# Mutations in a minibinder against a carboxymuconolactone decarboxylase family protein

The starting design was a 74-residue, three-helix minibinder set against a largely helical surface of a carboxymuconolactone decarboxylase family protein from Bryobacterales. All structures and changes in binding described here were computed, and none was measured experimentally.

Target sequence: MQDTLPRWLAEFQKKQPEVWRAFEALGQACHESGPLDEKTRRLVKLGIAIALRQEGAVHSAVRNAVNSGITEAELYHAAILSITTIGWPGAYAAMTWIEEALERRGAGDIPEG

Starting design: GLSRRERRREVDRIFRRMLRSFRRAIRFYSPGRRRELERLAREQFRLARDLVEEYFPDSDNPEQDVEEVFNYLN

Backbone model:
């Protein structure tokens, strides 16, 4: 789990810890129950985040992917693949969010606001 | 609303931003591959510009118009 959480999620964890624990267990099981290796899973999750067109989802997926050894070229390739599925405006958004996530890591450990 | 000139400027701005991001996204590719991919992108943007002009000539929302055209083309 990344150290940066959306506020609603942090509050949910505090107020409903048993429900959150069950959700975490399902997430881990989904990650580890099949034949895809870690890097493949991270690229699949990134592709899903891109398709959702949600800034936070893409930022989180990029951080997880980089932590698992995914290269910048591979991150952008996922956005390029999306052009013919979600269209240029959606792929452009993904490219922008990938760049933002990489810039924040390149600037060091800056607390999320 | 927006004048015809203002609309054209906004549409061109949108395409320039998308092309800039695309160039950065493909920077790791060979020069030949980058040139071909940019050519294809510019061709699609030219078509999209023509469609925006034809079907949304008086719109106040160029960003939505570009979105609509690419949803149609996709």
């Amino acid at each position: 789990m990344q150290d940066t959480l959306p506020r609603w999620l942090a509050e949910f964890q505090k107020k409903q810890p048993e429900v959150w624990r069950a959700f975490e267990a399902l997430g881990q099981a989904c990650h580890e129950s099949g034949p895809l290796d870690e890097k493949t899973r991270r690229l699949v999750k990134l592709g899903i985040a891109i398709a959702l067109r949600q800034e936070g989802a893409v930022h989180s997926a990029v951080r997880n992917a980089v932590n698992s050894g995914i290269t910048e070229a591979e991150l952008y390739h996922a956005a390029i693949l999306s052009i013919t599925t979600i269209g240029w405006p959606g792929a452009y958004a993904a490219m922008t969010w990938i760049e933002e996530a990489l810039e924040r890591r390149g600037a060091g450990d800056i607390p999320e606001g | 609303g927006l004048s015809r000139r203002e609309r054209r400027r906004e549409v061109d701005r949108i395409f320039r931003r998308m092309l800039r991001s695309f160039r950065r996204a493909i920077r790791f590719y060979s020069p030949g591959r980058r040139r071909e991919l940019e050519r294809l992108a510019r061709e699609q943007f030219r078509l999209a510009r023509d469609l925006v002009e034809e079907y949304f000539p008086d719109s106040d929302n160029p960003e939505q118009d570009v979105e609509e055209v690419f949803n149609y083309l996709n």

The binder's first helix and the following loop lay along target Tyr76, Ile80, Tyr92 and Met95, and all three binder helices met target Trp88. Binder Arg24, Arg27 and Glu67 formed salt bridges with target Glu99, Glu72 and Arg53, respectively. Each trial mutated one binder residue in the best design so far and was compared with that design.

## Trial 1. Position 18

The first mutation put histidine in place of Met18, which rested against target Trp88 and Tyr92 from the first helix. Predicted affinity decreased, and the complex could not be modelled with confidence. A rigid, polar ring probably fitted these aromatics less well than flexible methionine.

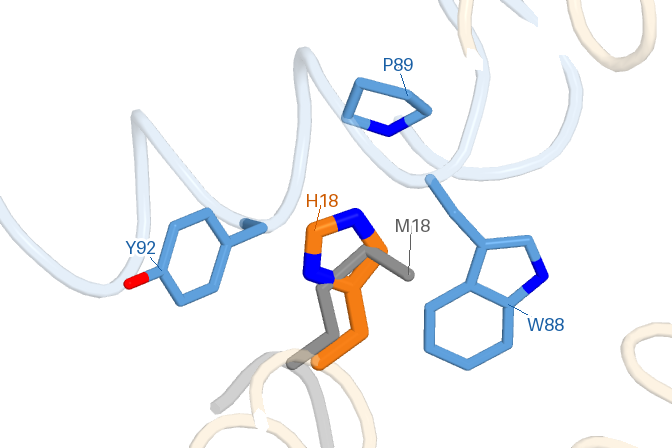
Histidine (orange) in place of binder Met18 (gray), with target Trp88, Pro89 and Tyr92 (blue). Dashes in these pictures mark polar contacts in a single prediction; the discussion ignores those that don't recur across predictions.

## Trial 2. Position 22

One helical turn along, methionine was put in place of Phe22, which touched target Ile83 and Trp88. This was predicted to diminish binding. No reliable placement emerged, but the result suggested that a hydrophobic chain could not stand in for the flat ring.

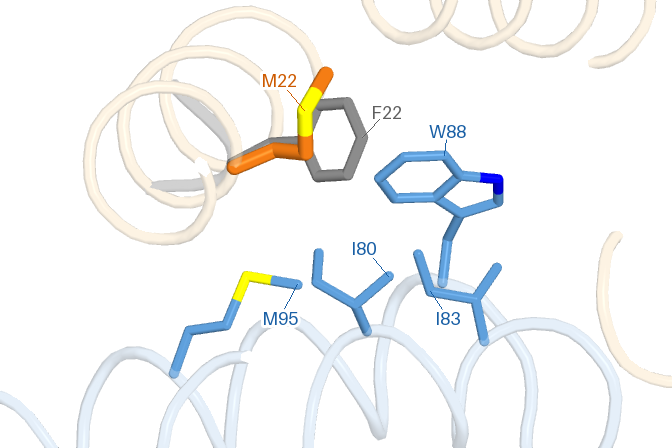
Methionine in place of Phe22, with target Ile80, Ile83, Trp88 and Met95.

## Trial 3. Position 45

In the second helix, Phe45 lay against target Trp88. With isoleucine in its place, predicted affinity decreased sharply. The binder's position became uncertain, perhaps because the tryptophan needed a partner of phenylalanine's particular shape.

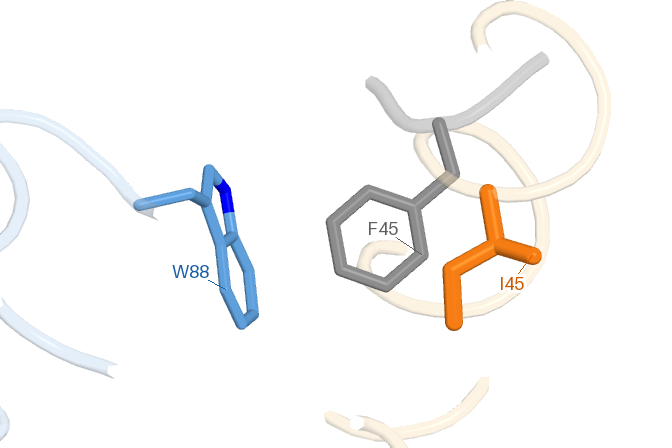
Isoleucine in place of Phe45, with target Trp88.

## Trial 4. Position 74

Valine was put in place of Asn74, the C-terminal residue, which hydrogen-bonded to the backbone of target Thr85. Predicted affinity increased, and the mutation was carried forward. Valine sat against target Thr84 and Thr85, where nonpolar contact with this loop apparently outweighed an exposed hydrogen bond.

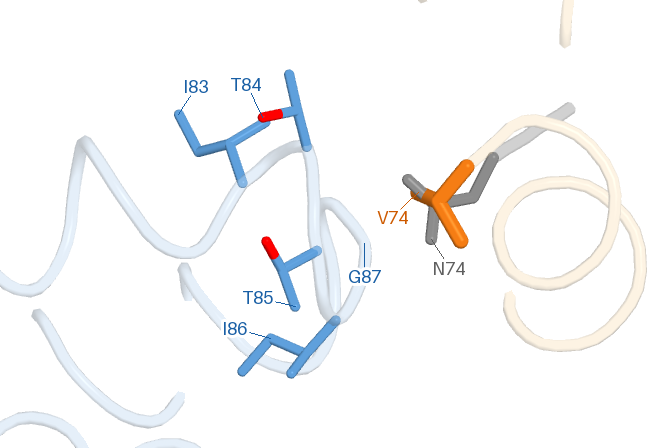
Valine in place of Asn74, with target Ile83, Thr84, Thr85, Ile86 and Gly87.

## Trial 5. Position 44

Gln44, in the second helix, made a hydrogen bond to target Trp88. Histidine in its place left predicted affinity essentially unchanged and was not adopted. It kept a hydrogen bond and also leaned on the tryptophan, so the two polar side chains seemed to serve equally well.

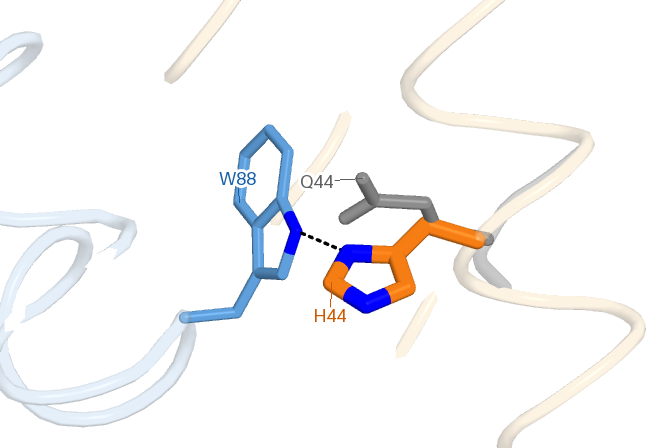
Histidine in place of Gln44, with target Trp88.

## Trial 6. Position 52

This trial put isoleucine in place of Val52, a second-helix residue with no persistent target contact. The mutation was predicted to boost binding and joined Val74 in the best design so far. Isoleucine also stayed clear of the target, and a contact between binder Arg17 and target Tyr92 disappeared. The contacts did not explain the gain, although better packing within the binder was possible.

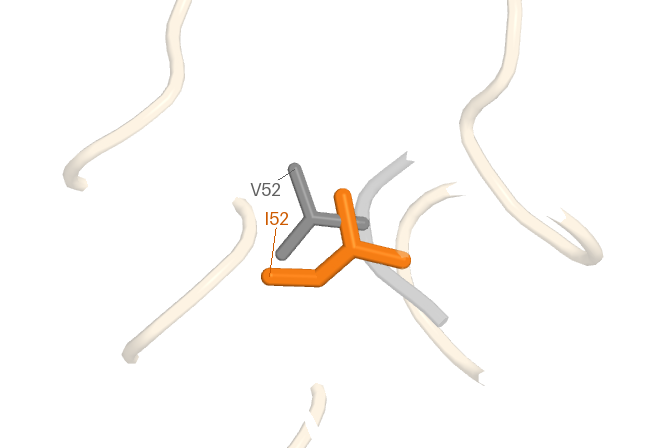
Isoleucine in place of Val52, with no target residue near enough to be drawn.

## Trial 7. Position 45

Tyrosine was tried in place of Phe45, the ring beside target Trp88. A large decrease in predicted affinity followed. Tyrosine still touched Trp88, but binder Gln44 lost its hydrogen bond to that residue. Together with the isoleucine result, this implied a closely fitted site that suited a ring but not an added hydroxyl.

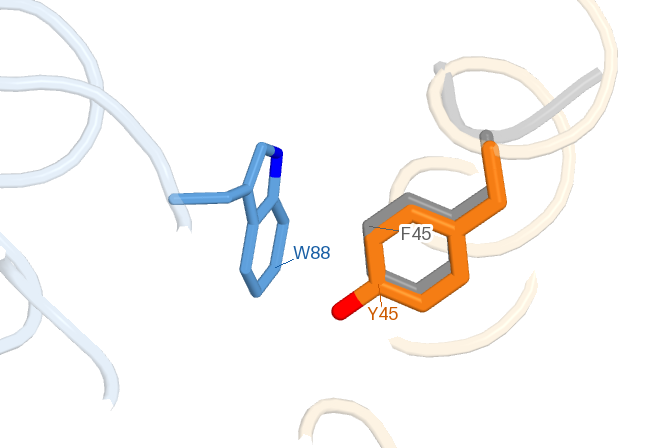
Tyrosine in place of Phe45, with target Trp88.

## Trial 8. Position 25

Lysine went in place of Ala25, which faced target Tyr76 and Met95 from the first helix. The mutation was predicted to diminish binding greatly. Lysine kept both contacts and formed a salt bridge with target Glu99, while binder Tyr29 gained hydrogen bonds to the backbone of target Ala73 and His77. However, binder Phe22 lost target Ile83, and binder Gln44 lost its bond to Trp88. The long, charged side chain probably shifted the binder at a cost the new bonds could not repay.

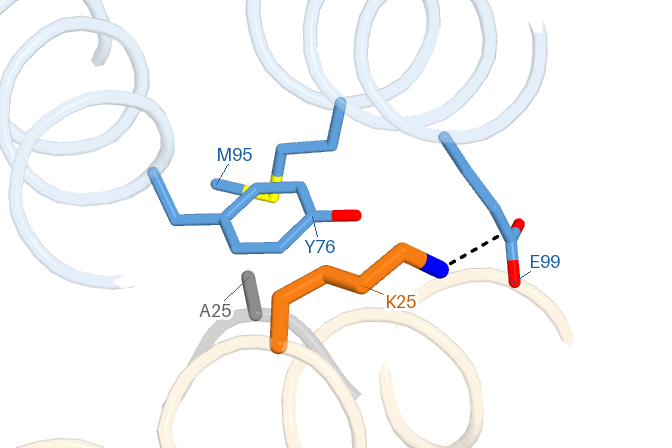
Lysine in place of Ala25, with target Tyr76, Met95 and Glu99.

## Trial 9. Position 28

Phe28, in the loop after the first helix, covered target Glu72, Ala73 and Tyr76. When glycine was put in its place, predicted affinity decreased. Glycine made no lasting contact, so the loss likely reflected the missing ring and perhaps a looser loop.

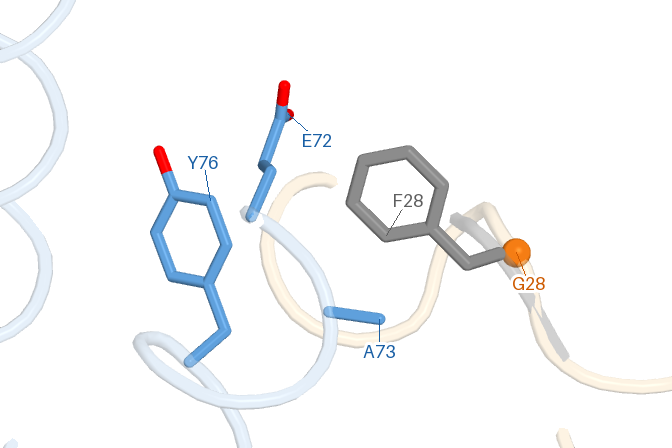
Glycine in place of Phe28, with target Glu72, Ala73 and Tyr76.

## Trial 10. Position 22

Isoleucine was put in place of Phe22, the neighbor of target Ile83 and Trp88. Predicted affinity decreased steeply, and the model gave no dependable arrangement of the pair. Neither methionine nor isoleucine had matched the ring, suggesting that shape mattered here as well as hydrophobicity.

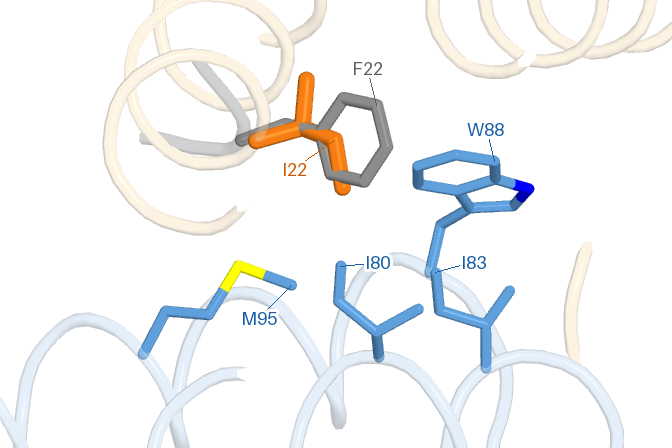
Isoleucine in place of Phe22, with target Ile80, Ile83, Trp88 and Met95.

## Trial 11. Position 41

Ala41 met target Trp88 from the second helix. Isoleucine in its place was predicted to diminish binding severely. The resulting complex was uncertain, but a branched side chain plausibly crowded the space that alanine left for the tryptophan.

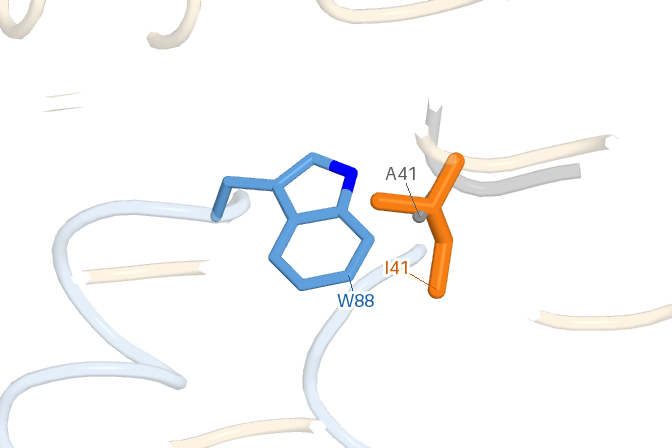
Isoleucine in place of Ala41, with target Trp88.

## Trial 12. Position 74

Serine was put in place of Val74, which rested on target Thr84 and Thr85. Predicted affinity decreased. Serine only grazed target Ile83, Thr85, Ile86 and Gly87, although binder Arg17 and Ser21 gained contacts with target Tyr92 and Met95, respectively. A small polar residue seemingly offered the loop too little nonpolar surface.

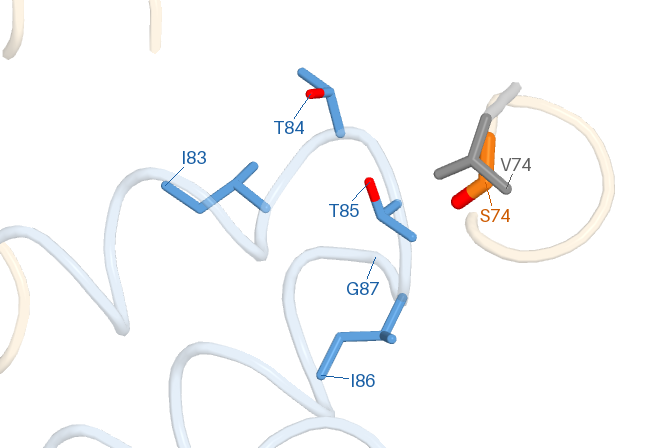
Serine in place of Val74, with target Ile83, Thr84, Thr85, Ile86 and Gly87.

## Trial 13. Position 45

Isoleucine in place of Phe45, next to target Trp88, was tested again, now with Val74 and Ile52 present. As before, predicted affinity decreased sharply and the binder could not be placed reliably. The adopted mutations evidently did not relieve the need for phenylalanine.

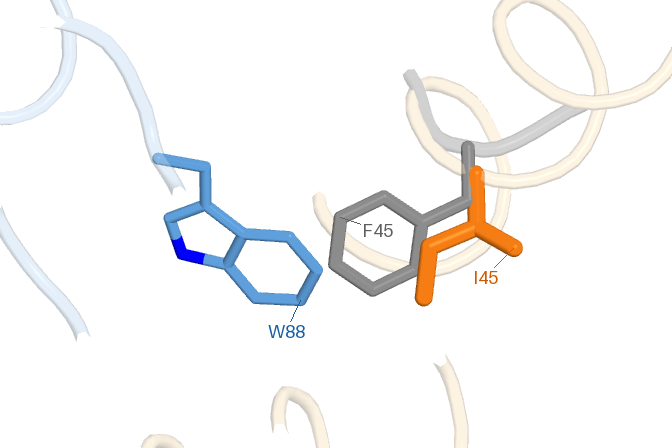
Isoleucine in place of Phe45, with target Trp88.

## Trial 14. Position 29

The loop residue Tyr29 lay on target Ile80. Glutamate in its place was predicted to diminish binding. It held no consistent contact with the target, presumably because a carboxylate favored water over the nonpolar isoleucine.

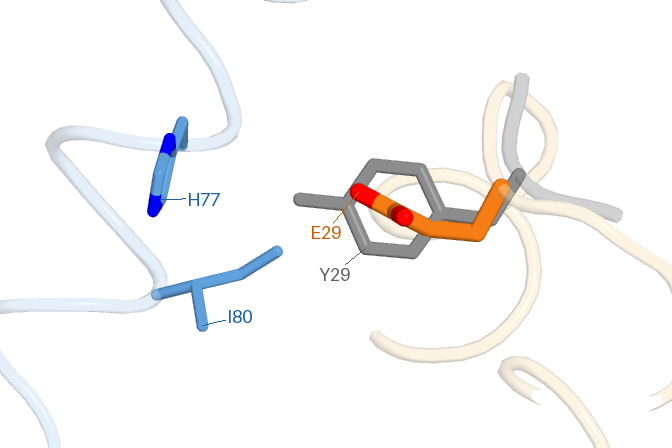
Glutamate in place of Tyr29, with target His77 and Ile80.

## Trial 15. Position 25

Glutamate was put in place of Ala25, which sat against target Tyr76 and Met95. The decrease in predicted affinity was large, and no trustworthy model of the complex resulted. Repulsion from target Glu99 may have contributed, but because lysine had also fared badly, bulk or buried charge of either sign was the likelier cause.

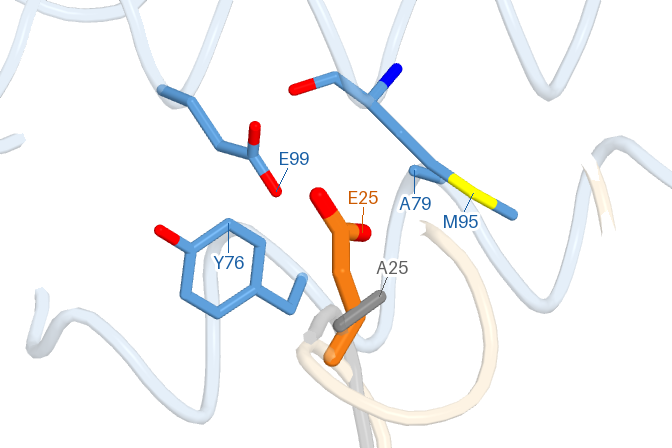
Glutamate in place of Ala25, with target Tyr76, Ala79, Met95 and Glu99.

## Trial 16. Position 74

Asparagine, the original residue, was put in place of Val74, which contacted target Thr84 and Thr85. The reversal was predicted to diminish binding. Asparagine merely brushed the target from Ile83 to Gly87, without its earlier hydrogen bond. As with serine, this pointed to a preference for nonpolar contact.

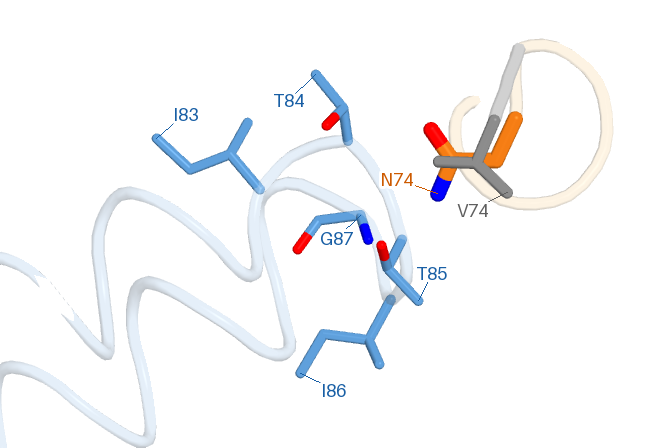
Asparagine in place of Val74, with target Ile83, Thr84, Thr85, Ile86 and Gly87.

## Trial 17. Position 21

Methionine was put in place of Ser21, a first-helix residue touching target Tyr92. Predicted affinity increased, and the mutation was kept. Methionine reached target Tyr92, Met95 and Thr96, while binder Arg17 came to rest on Tyr92 and hydrogen-bond to it. The longer side chain probably covered nonpolar surface that serine had left open.

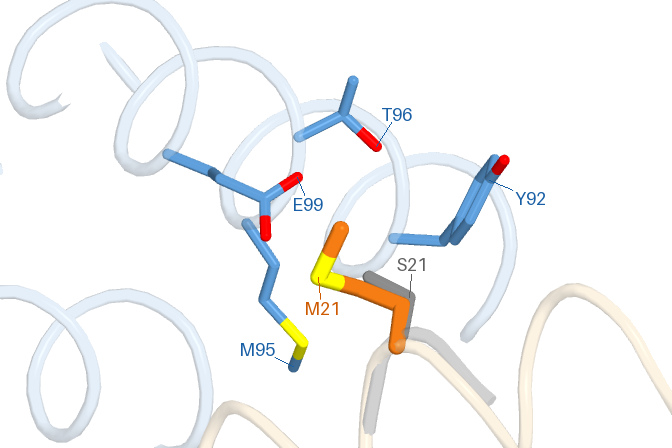
Methionine in place of Ser21, with target Tyr92, Met95, Thr96 and Glu99.

## The final design

The best design overall carried methionine in place of Ser21, isoleucine in place of Val52 and valine in place of Asn74. Its predicted affinity was far higher than that of the starting design, and its interface was modelled with confidence.

Final sequence: GLSRRERRREVDRIFRRMLRMFRRAIRFYSPGRRRELERLAREQFRLARDLIEEYFPDSDNPEQDVEEVFNYLV

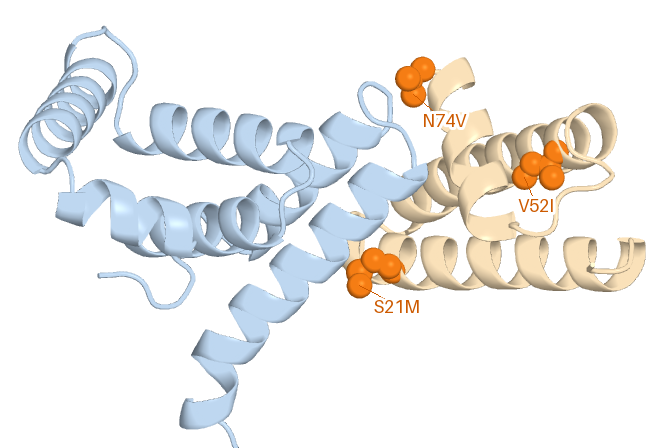
The whole final complex, with the target in pale blue, the binder in pale orange and the side chains that differ from the start as orange spheres.

## What the target wants from a binder

The predictions favored a close, mostly nonpolar fit around target Trp88: phenylalanine at binder positions 22 and 45, methionine at 18, a small alanine at 41 and a hydrogen-bonding glutamine or histidine at 44. Along the target's helices, they favored methionine at 21, alanine at 25 and aromatic rings at 28 and 29. Valine suited position 74 beside the target's threonines, and isoleucine was preferred at 52, away from the interface. The three salt bridges and the contacts of binder Ile26 and Phe70 remained in the final design but were not tested.

The predictions disfavored replacing either central phenylalanine, even with tyrosine at 45, adding bulk at 41 or placing long charged residues at 25. They also weighed against removing the ring at 28 and against the polar residues tried at 18, 29 and 74. New hydrogen bonds and a salt bridge did not make up for disturbing the fit around target Ile83 and Trp88.